Tuning a nanobody against an Enterobacterales acyltransferase

This site on an acyltransferase from Enterobacterales poses a mixed chemical problem. Aliphatic and aromatic side chains lie beside glycine-containing loops and lysines, so a binder has to cover nonpolar surface without leaving backbone groups or charges buried and unpaired.

Target sequence: MIVVLMTLLFYQENTLKNNIHIAAFCNLSAGECSILFEDFSGLAYGCHVFTGSDDYSGRTMTNPTIPLKYKNLKEKNIIIGKHAIIGTNSIIMPGVTIAEGTAVGVLSMVTKSTKPWGIYFGNPAKRIKERKKIY

Starting nanobody (VHH): EVQLVESGGGLVQPGGSLRLSCAASGYSLSYLFMGWYRQAPGKGREFVAAITDDGGTNYADSVKGRFTISRDNSKNTVYLQMNSLRAEDTAVYYCAAGSLYDFSKLYWGQGTQVTVSS

Predicted starting complex, target first:
């Protein structure tokens, strides 16, 4: 389920109005939560954005074909902020807000919300450089 | 065209040290990301360390304090100094680079084997 909280409907009609770019091979898994793309944000190739994650600890079942009563499903909204760009093959975990102007380098896993206008990189991703605010 | 050439792998005893090199060619030092990933047998490729053009770094928790990534801008080369090596560091080590100007671009080296055994 997708909830639009701003001027953007998730990769639907309003995505075109807000200059949203989602490259090929991206996986956008919203579940009962939402993924919001703010103006001028985008994903490069092969990104994964997950609002939900199963509990792999072994205390509950994890397969999506299993009824919810047997699972410990962790679901949280994700926001991809204005002017944010997510590099090829990166992963955005549940509940992460990618702040305005954030750039996430290739092959990164973002497990915590970012602060504006930084470059984040690695697994787990960390702020490793300031991004110049050019626009 | 970007080319990445790794060197410095080999066999080493536990507690030993190795220094890996990754020379980039085909482009200037404008690449934002240069870094190291590793893949042990039967496992997926995992992040080891990264460095930006101005020296900002990130390390995986499993290597923090033992590995140091560094950069020589005059040689367009990134290094990984690996100290206090352990058996679990055994893997193929890959250099990777990404572009500051096009976040869709991702480049890999061919890999260099590091083996830590008694």
């Amino acid at each position: 389920m997708i909830v639009v909280l701003m001027t953007l409907l998730f990769y639907q009609e309003n995505t075109l109005k807000n200059n949203i770019h989602i490259a090929a091979f991206c996986n956008l898994s919203a579940g009962e939560c939402s993924i919001l793309f703010e103006d001028f944000s985008g994903l490069a190739y092969g990104c994964h954005v997950f609002t939900g994650s199963d509990d792999y600890s072994g205390r509950t079942m994890t397969n999506p074909t299993i009824p919810l009563k047997y699972k410990n499903l962790k679901e949280k909204n994700i926001i991809i902020g204005k002017h944010a760009i997510i590099g090829t093959n990166s992963i955005i975990m549940p509940g992460v807000t990618i702040a305005e102007g954030t750039a996430v380098g290739v092959l990164s896993m973002v497990t915590k919300s970012t602060k504006p206008w930084g470059i984040y990189f690695g697994n787990p991703a960390k702020r490793i450089k300031e991004r110049k605010k050019i626009y | 065209e970007v080319q990445l050439v790794e060197s410095g792998g080999g066999l080493v005893q536990p507690g030993g040290s190795l220094r890996l090199s990754c020379a980039a060619s085909g482009y200037s030092l404008s690449y934002l990301f240069m870094g190291w990933y590793r893949q042990a047998p039967g496992k997926g490729r995992e992040f080891v360390a990264a460095i930006t053009d101005d020296g900002g770094t990130n390390y995986a928790d499993s290597v923090k304090g033992r590995f140091t990534i560094s950069r020589d801008n005059s040689k367009n080369t990134v290094y990984l100094q690996m100290n206090s090596l352990r058996a679990e560091d055994t893997a193929v080590y890959y250099c990777a680079a990404g572009s500051l100007y096009d976040f869709s671009k991702l480049y890999w080296g061919q890999g260099t084997q590091v083996t830590v055994s008694s």

All structures and outcomes here come from computation, and none from experiment. Numbering runs sequentially along each chain and follows no antibody scheme. Each design is made from the best design so far, which at the outset is the starting nanobody.

G56N with L100H, against the starting nanobody, gives much weaker predicted binding. Originally, G56 in CDR2 only grazes target I128, and L100 in CDR3 only grazes target I119. The variant has no reliable bound structure, and such faint contacts don't explain why. Glycine may allow a close approach that asparagine cannot, but either substitution could be responsible.

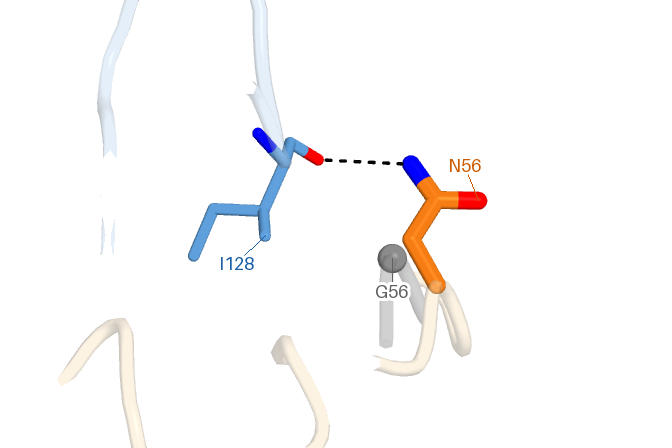
Binder G56N beside target I128, with the old side chain gray, the new one orange and the target's residues blue. Throughout, dashed lines are the polar contacts of just the one model drawn; the text follows the consensus of the predictions, so the two can differ.

The D54Y and T57K variant shows greatly reduced binding in the prediction. In CDR2, D54 rests against target K129 and T57 brushes target I128, while the variant's contacts are uncertain. Removing an acid and adding a base makes the loop more positive, which plausibly suits the neighboring target lysine poorly.

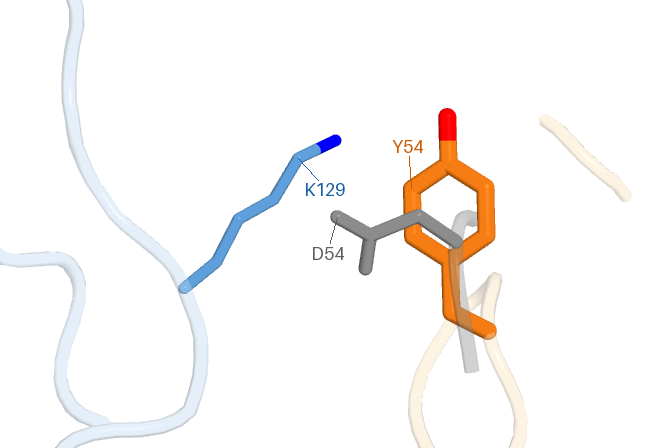
Binder D54Y beside target K129.

With L100F and L106H, predicted affinity is sharply diminished. Of these CDR3 residues, L100 is peripheral, whereas L106 lies against target T88, V106 and L107. The new complex can't be placed with confidence, but a polar imidazole seems a poor replacement for leucine on that largely aliphatic patch.

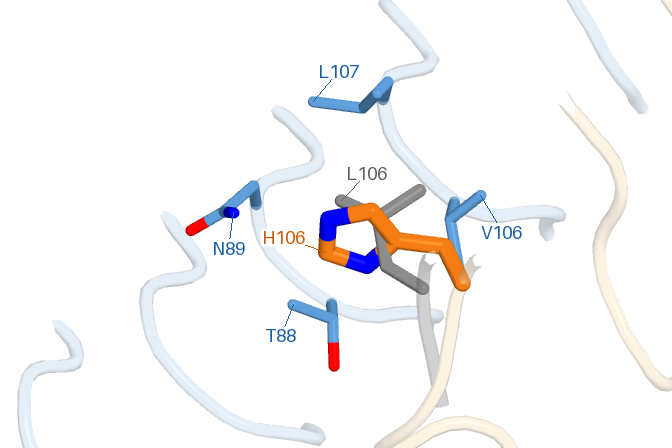
Binder L106H with target T88, N89, V106 and L107.

The A50L mutant should bind far less avidly than the best design so far. The methyl group of A50, in CDR2, sits against target F121, and with leucine no convincing binding mode emerges. This substitution comes alone, so the loss belongs to it. Leucine is also nonpolar, which suggests that the trouble is lack of room.

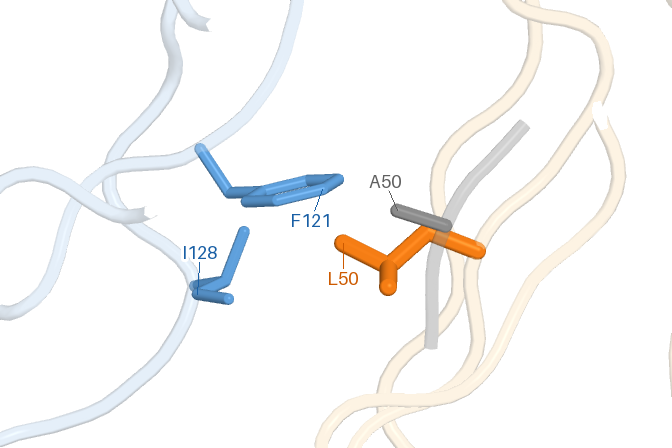
Binder A50L with target F121 and I128.

Per the model, T52R with F103Y lowers affinity a great deal. T52 in CDR2 contacts target I128 and K129. F103 in CDR3 nestles against target I85, G87, A103, V104 and G105, while its backbone hydrogen bonds to target T88. The variant's geometry is unresolved. Arginine could repel target K129, and the tyrosine hydroxyl could be costly to bury, but this pair can't separate the two.

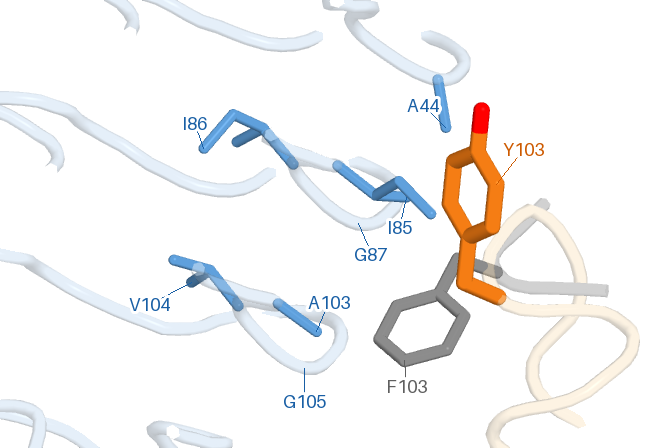
Binder F103Y with target I85, G87, A103, V104 and G105.

For N58I with L100M, computed affinity declines steeply. N58 in CDR2 hydrogen bonds to the backbone of target F121 and P124 and leans on target K126, whereas binder L100 hardly reaches the target. No dependable complex is predicted afterward. An isoleucine side chain cannot make those hydrogen bonds, so it is the likelier cause.

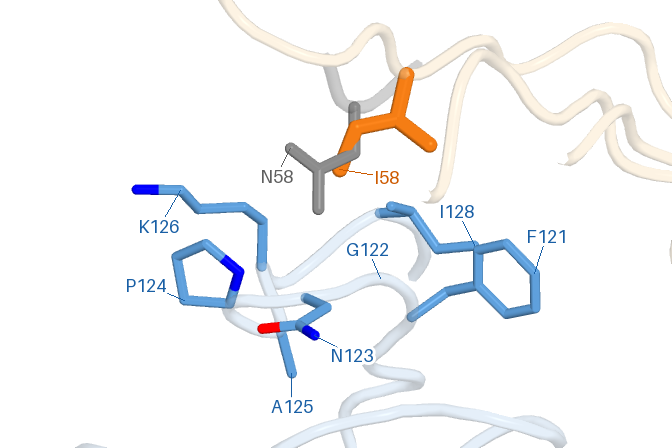
Binder N58I with target F121 through K126 and I128.

N58W with F103S comes out far weaker in the model than the best design so far, with no settled binding mode. Tryptophan replaces the compact amide that reaches the target's backbone, and serine removes the ring that covers target I85 and its neighbors. Either change could plausibly undo the interface.

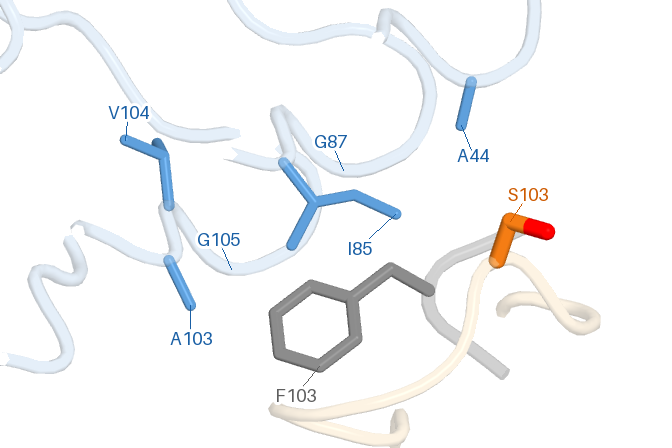
Binder F103S laid onto the earlier design's pose, with target A44, I85, G87, A103, V104 and G105.

The F33I and S104L variant shows much poorer predicted binding. F33 in CDR1 touches target F121. S104 in CDR3 sits against target Y45 and hydrogen bonds through its backbone to target T88. The new contacts can't be read reliably, but lost aromatic packing and crowding at the serine's position are both reasonable guesses.

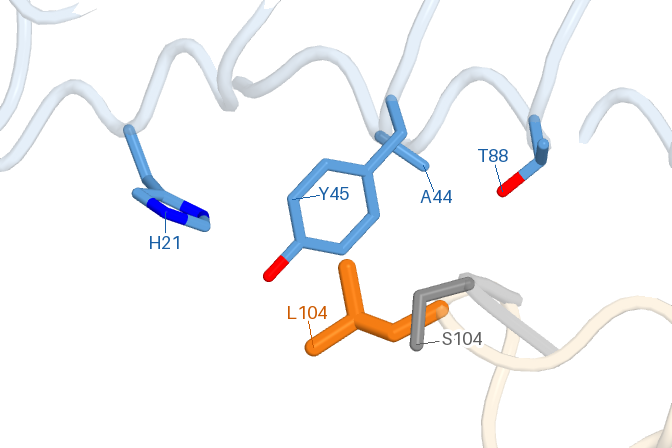
Binder S104L with target H21, A44, Y45 and T88.

With T52S and S104P, modelled affinity is greatly diminished, and the bound orientation becomes uncertain. Serine trims a methyl group from the residue facing target I128 and K129. Proline removes a backbone NH and restricts CDR3 just where its main chain bonds to target T88, which may distort the loop.

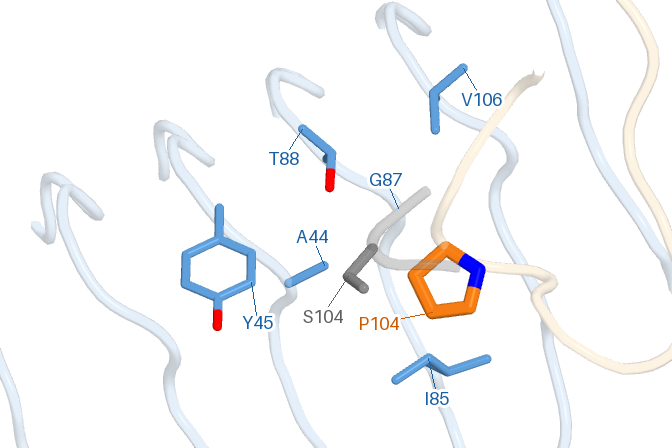
Binder S104P with target A44, Y45, I85, G87, T88 and V106.

The S104I mutant should bind much less avidly than the best design so far. Serine fits beside target Y45 and T88, while isoleucine yields no credible complex. Here binder position 104 is tested alone. I infer that a bulky, beta-branched side chain either crowds the target or shifts the hydrogen-bonding backbone, in keeping with the leucine and proline designs.

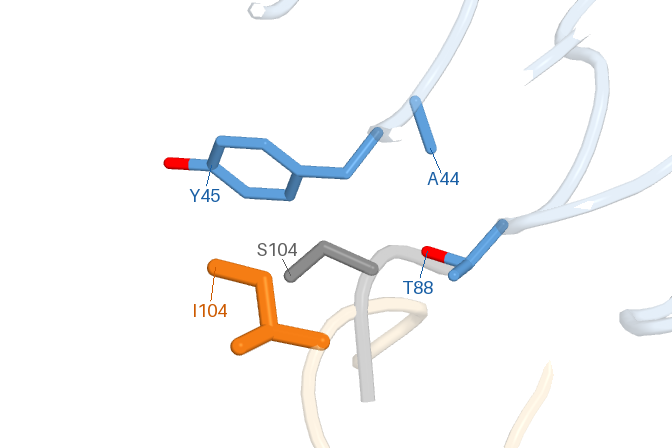
Binder S104I with target A44, Y45 and T88.

According to the model, L32W with F103H cuts affinity severely. L32 in CDR1 contacts target I119, and tryptophan needs much more room there. Histidine keeps a ring at binder position 103, but a smaller, more polar one that may suit target I85 and V104 less well. Without a trustworthy bound structure, both explanations remain open.

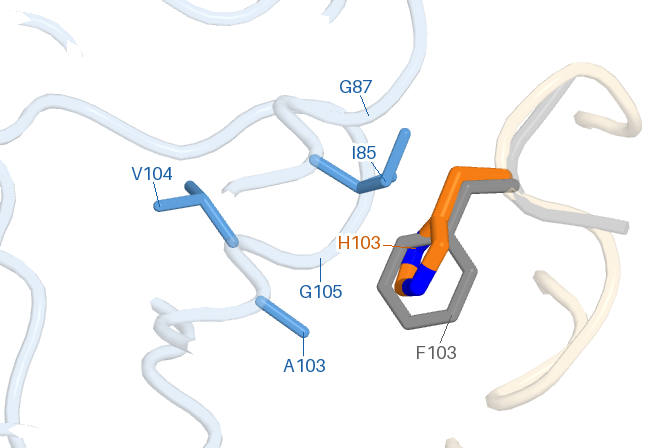
Binder F103H with target I85, G87, A103, V104 and G105.

For S104K with L106I, predicted affinity falls a long way, and no clear docking arrangement remains. Lysine puts a long, charged chain where serine meets target Y45, again suggesting limited space. Isoleucine changes the branching against target V106 and L107, though its own effect can't be judged in this company.

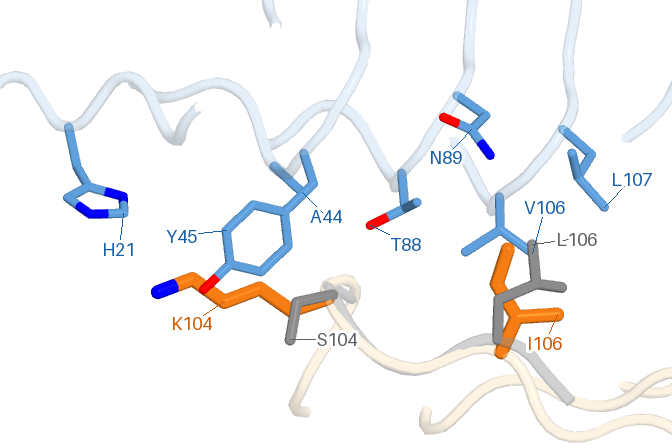
Binder L106I and S104K with target residues including Y45, T88, V106 and L107.

L32E with T52K is computed to bind far more weakly than the best design so far. Glutamate replaces a nonpolar contact with target I119, and lysine brings positive charge toward target K129. The variant's placement is doubtful, but the result echoes the T52R and T57K designs, which also add a base to CDR2.

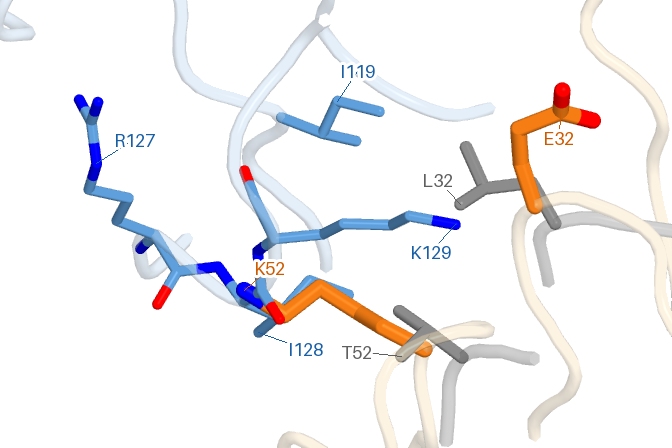
Binder T52K and L32E laid onto the earlier design's pose, with target I119, R127, I128 and K129.

The F103M and L106N variant shows heavily reduced binding in the model, with no well-defined complex. Methionine is nonpolar but lacks the flat ring that lies over target G87 and G105. Asparagine offers an amide to target V106 and L107. Both could erode the hydrophobic packing of CDR3.

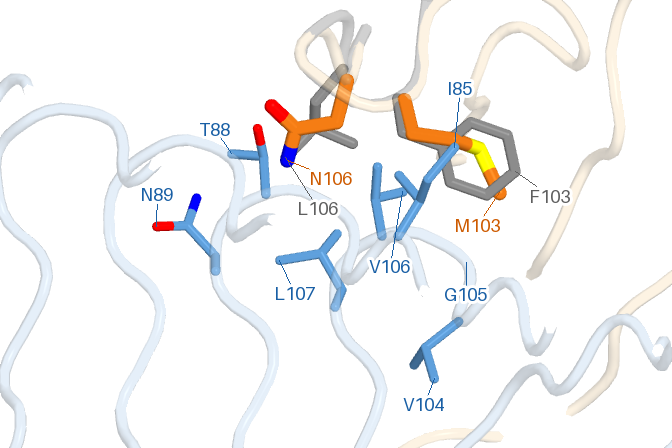
Binder F103M and L106N with target I85, T88, N89 and V104 through L107.

With L32F and F103Y, predicted affinity is roughly retained, and the starting nanobody remains the best design so far. Binder F32 loses leucine's contact with target I119 and finds no lasting replacement. Binder Y103 keeps phenylalanine's packing partners and the backbone-to-backbone hydrogen bond with target T88, although a further bond to that threonine drops out. Tyrosine can therefore fit, which points toward T52R as the problem in the earlier pairing.

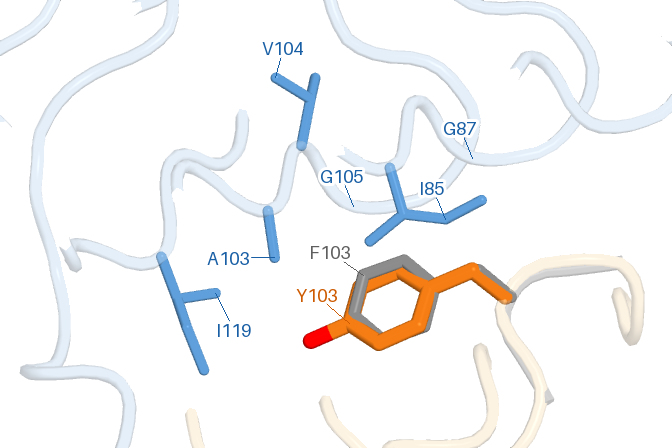
Binder F103Y with target I85, G87, A103, V104, G105 and I119.

The S99D mutant should bind more avidly than the starting nanobody, and it becomes the best design so far. Neither serine nor aspartate at this CDR3 position makes a persistent contact with the target, so contacts don't explain the gain. An effect on loop shape or longer-range electrostatics is possible.

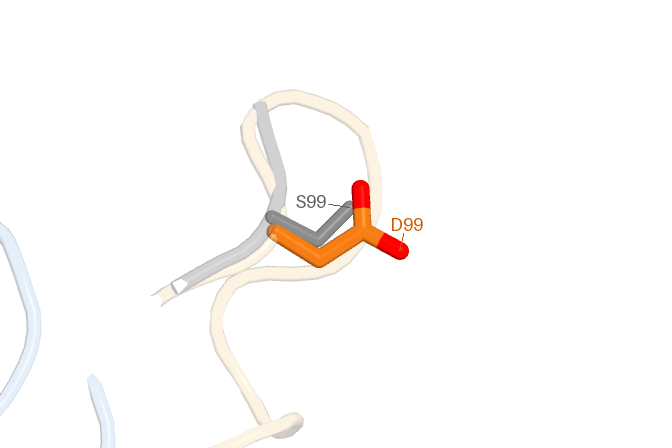
Binder S99D, with no target residue near enough to be drawn.

Per the model, adding T52V and T57E boosts affinity, and both are carried forward with S99D. Valine keeps threonine's contacts with target I128 and K129 while swapping a hydroxyl for a methyl, which may better match their hydrocarbon portions. Binder E57 still only skims target I128, but its charge may complement the lysines along that strand. Nearby, binder D53 trades its salt bridge with target K129 for a backbone hydrogen bond to the same residue. Neither substitution can be credited alone.

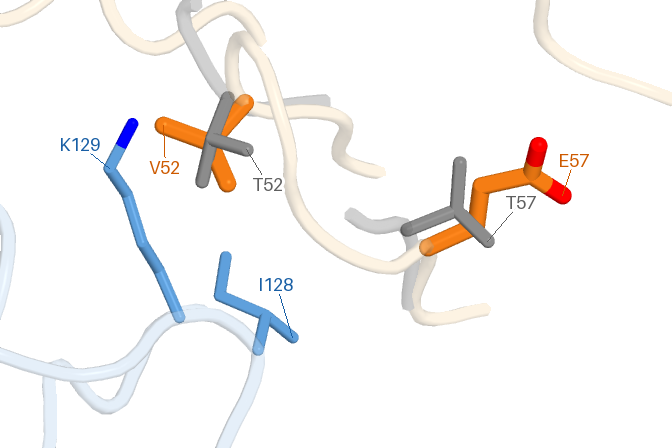
Binder T52V and T57E with target I128 and K129.

For I51V with F103Y, predicted affinity improves over the best design so far, and both are kept. In CDR2, valine makes only glancing contact with target F121, as isoleucine does. Tyrosine preserves the ring's packing partners and the main-chain hydrogen bond with target T88. These unchanged contacts don't reveal why the pair helps, or which substitution matters.

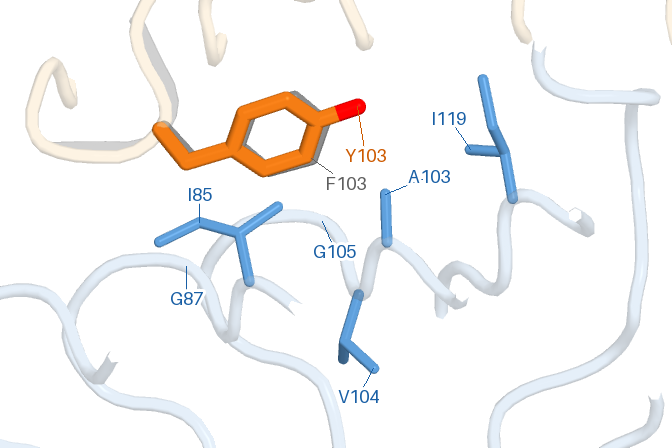
Binder F103Y among target I85, G87, A103, V104, G105 and I119.

The best design overall carries I51V, T52V, T57E, S99D and F103Y. It has a confidently modelled interface and is predicted to bind far better than the starting nanobody.

Final sequence: EVQLVESGGGLVQPGGSLRLSCAASGYSLSYLFMGWYRQAPGKGREFVAAVVDDGGENYADSVKGRFTISRDNSKNTVYLQMNSLRAEDTAVYYCAAGDLYDYSKLYWGQGTQVTVSS

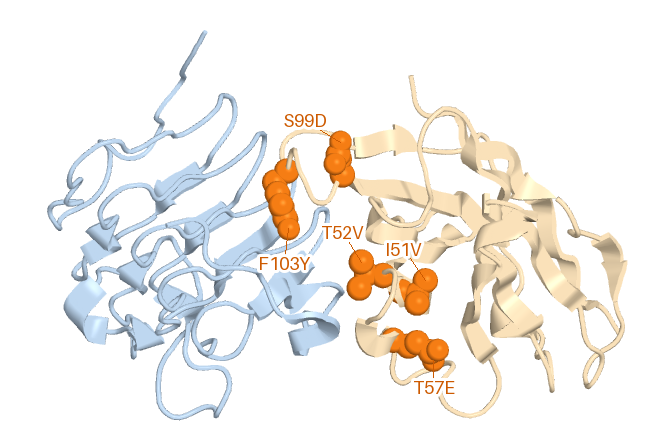
The final complex, with the target pale blue, the binder pale orange and the side chains that differ from the start as orange spheres.

The predictions favor a CDR3 with phenylalanine or tyrosine at 103, a small serine at 104 and leucine at 106, its backbone hydrogen bonded to target T88. Aspartate at binder position 99 helps without steady contact. Around target F121, the favored binder keeps aromatic F33, small A50 and the amide of N58. Its framework contributes too, with Y37 and W108 against target L107 and F47 against target G122 and N123, although these positions go untested.

Facing target I128 and K129, the predictions favor a compact, acidic CDR2: valine at 52, aspartates at 53 and 54, glutamate at 57, and glycine at 56, which in the final model forms a backbone hydrogen bond with target I128. The clearest things to avoid are leucine at binder position 50 and isoleucine at 104, both probably too bulky. With less certainty, because the evidence comes from paired substitutions, the predictions also disfavor adding positive charge to CDR2, replacing binder N58, losing the six-membered ring at 103 and putting a polar side chain at 106.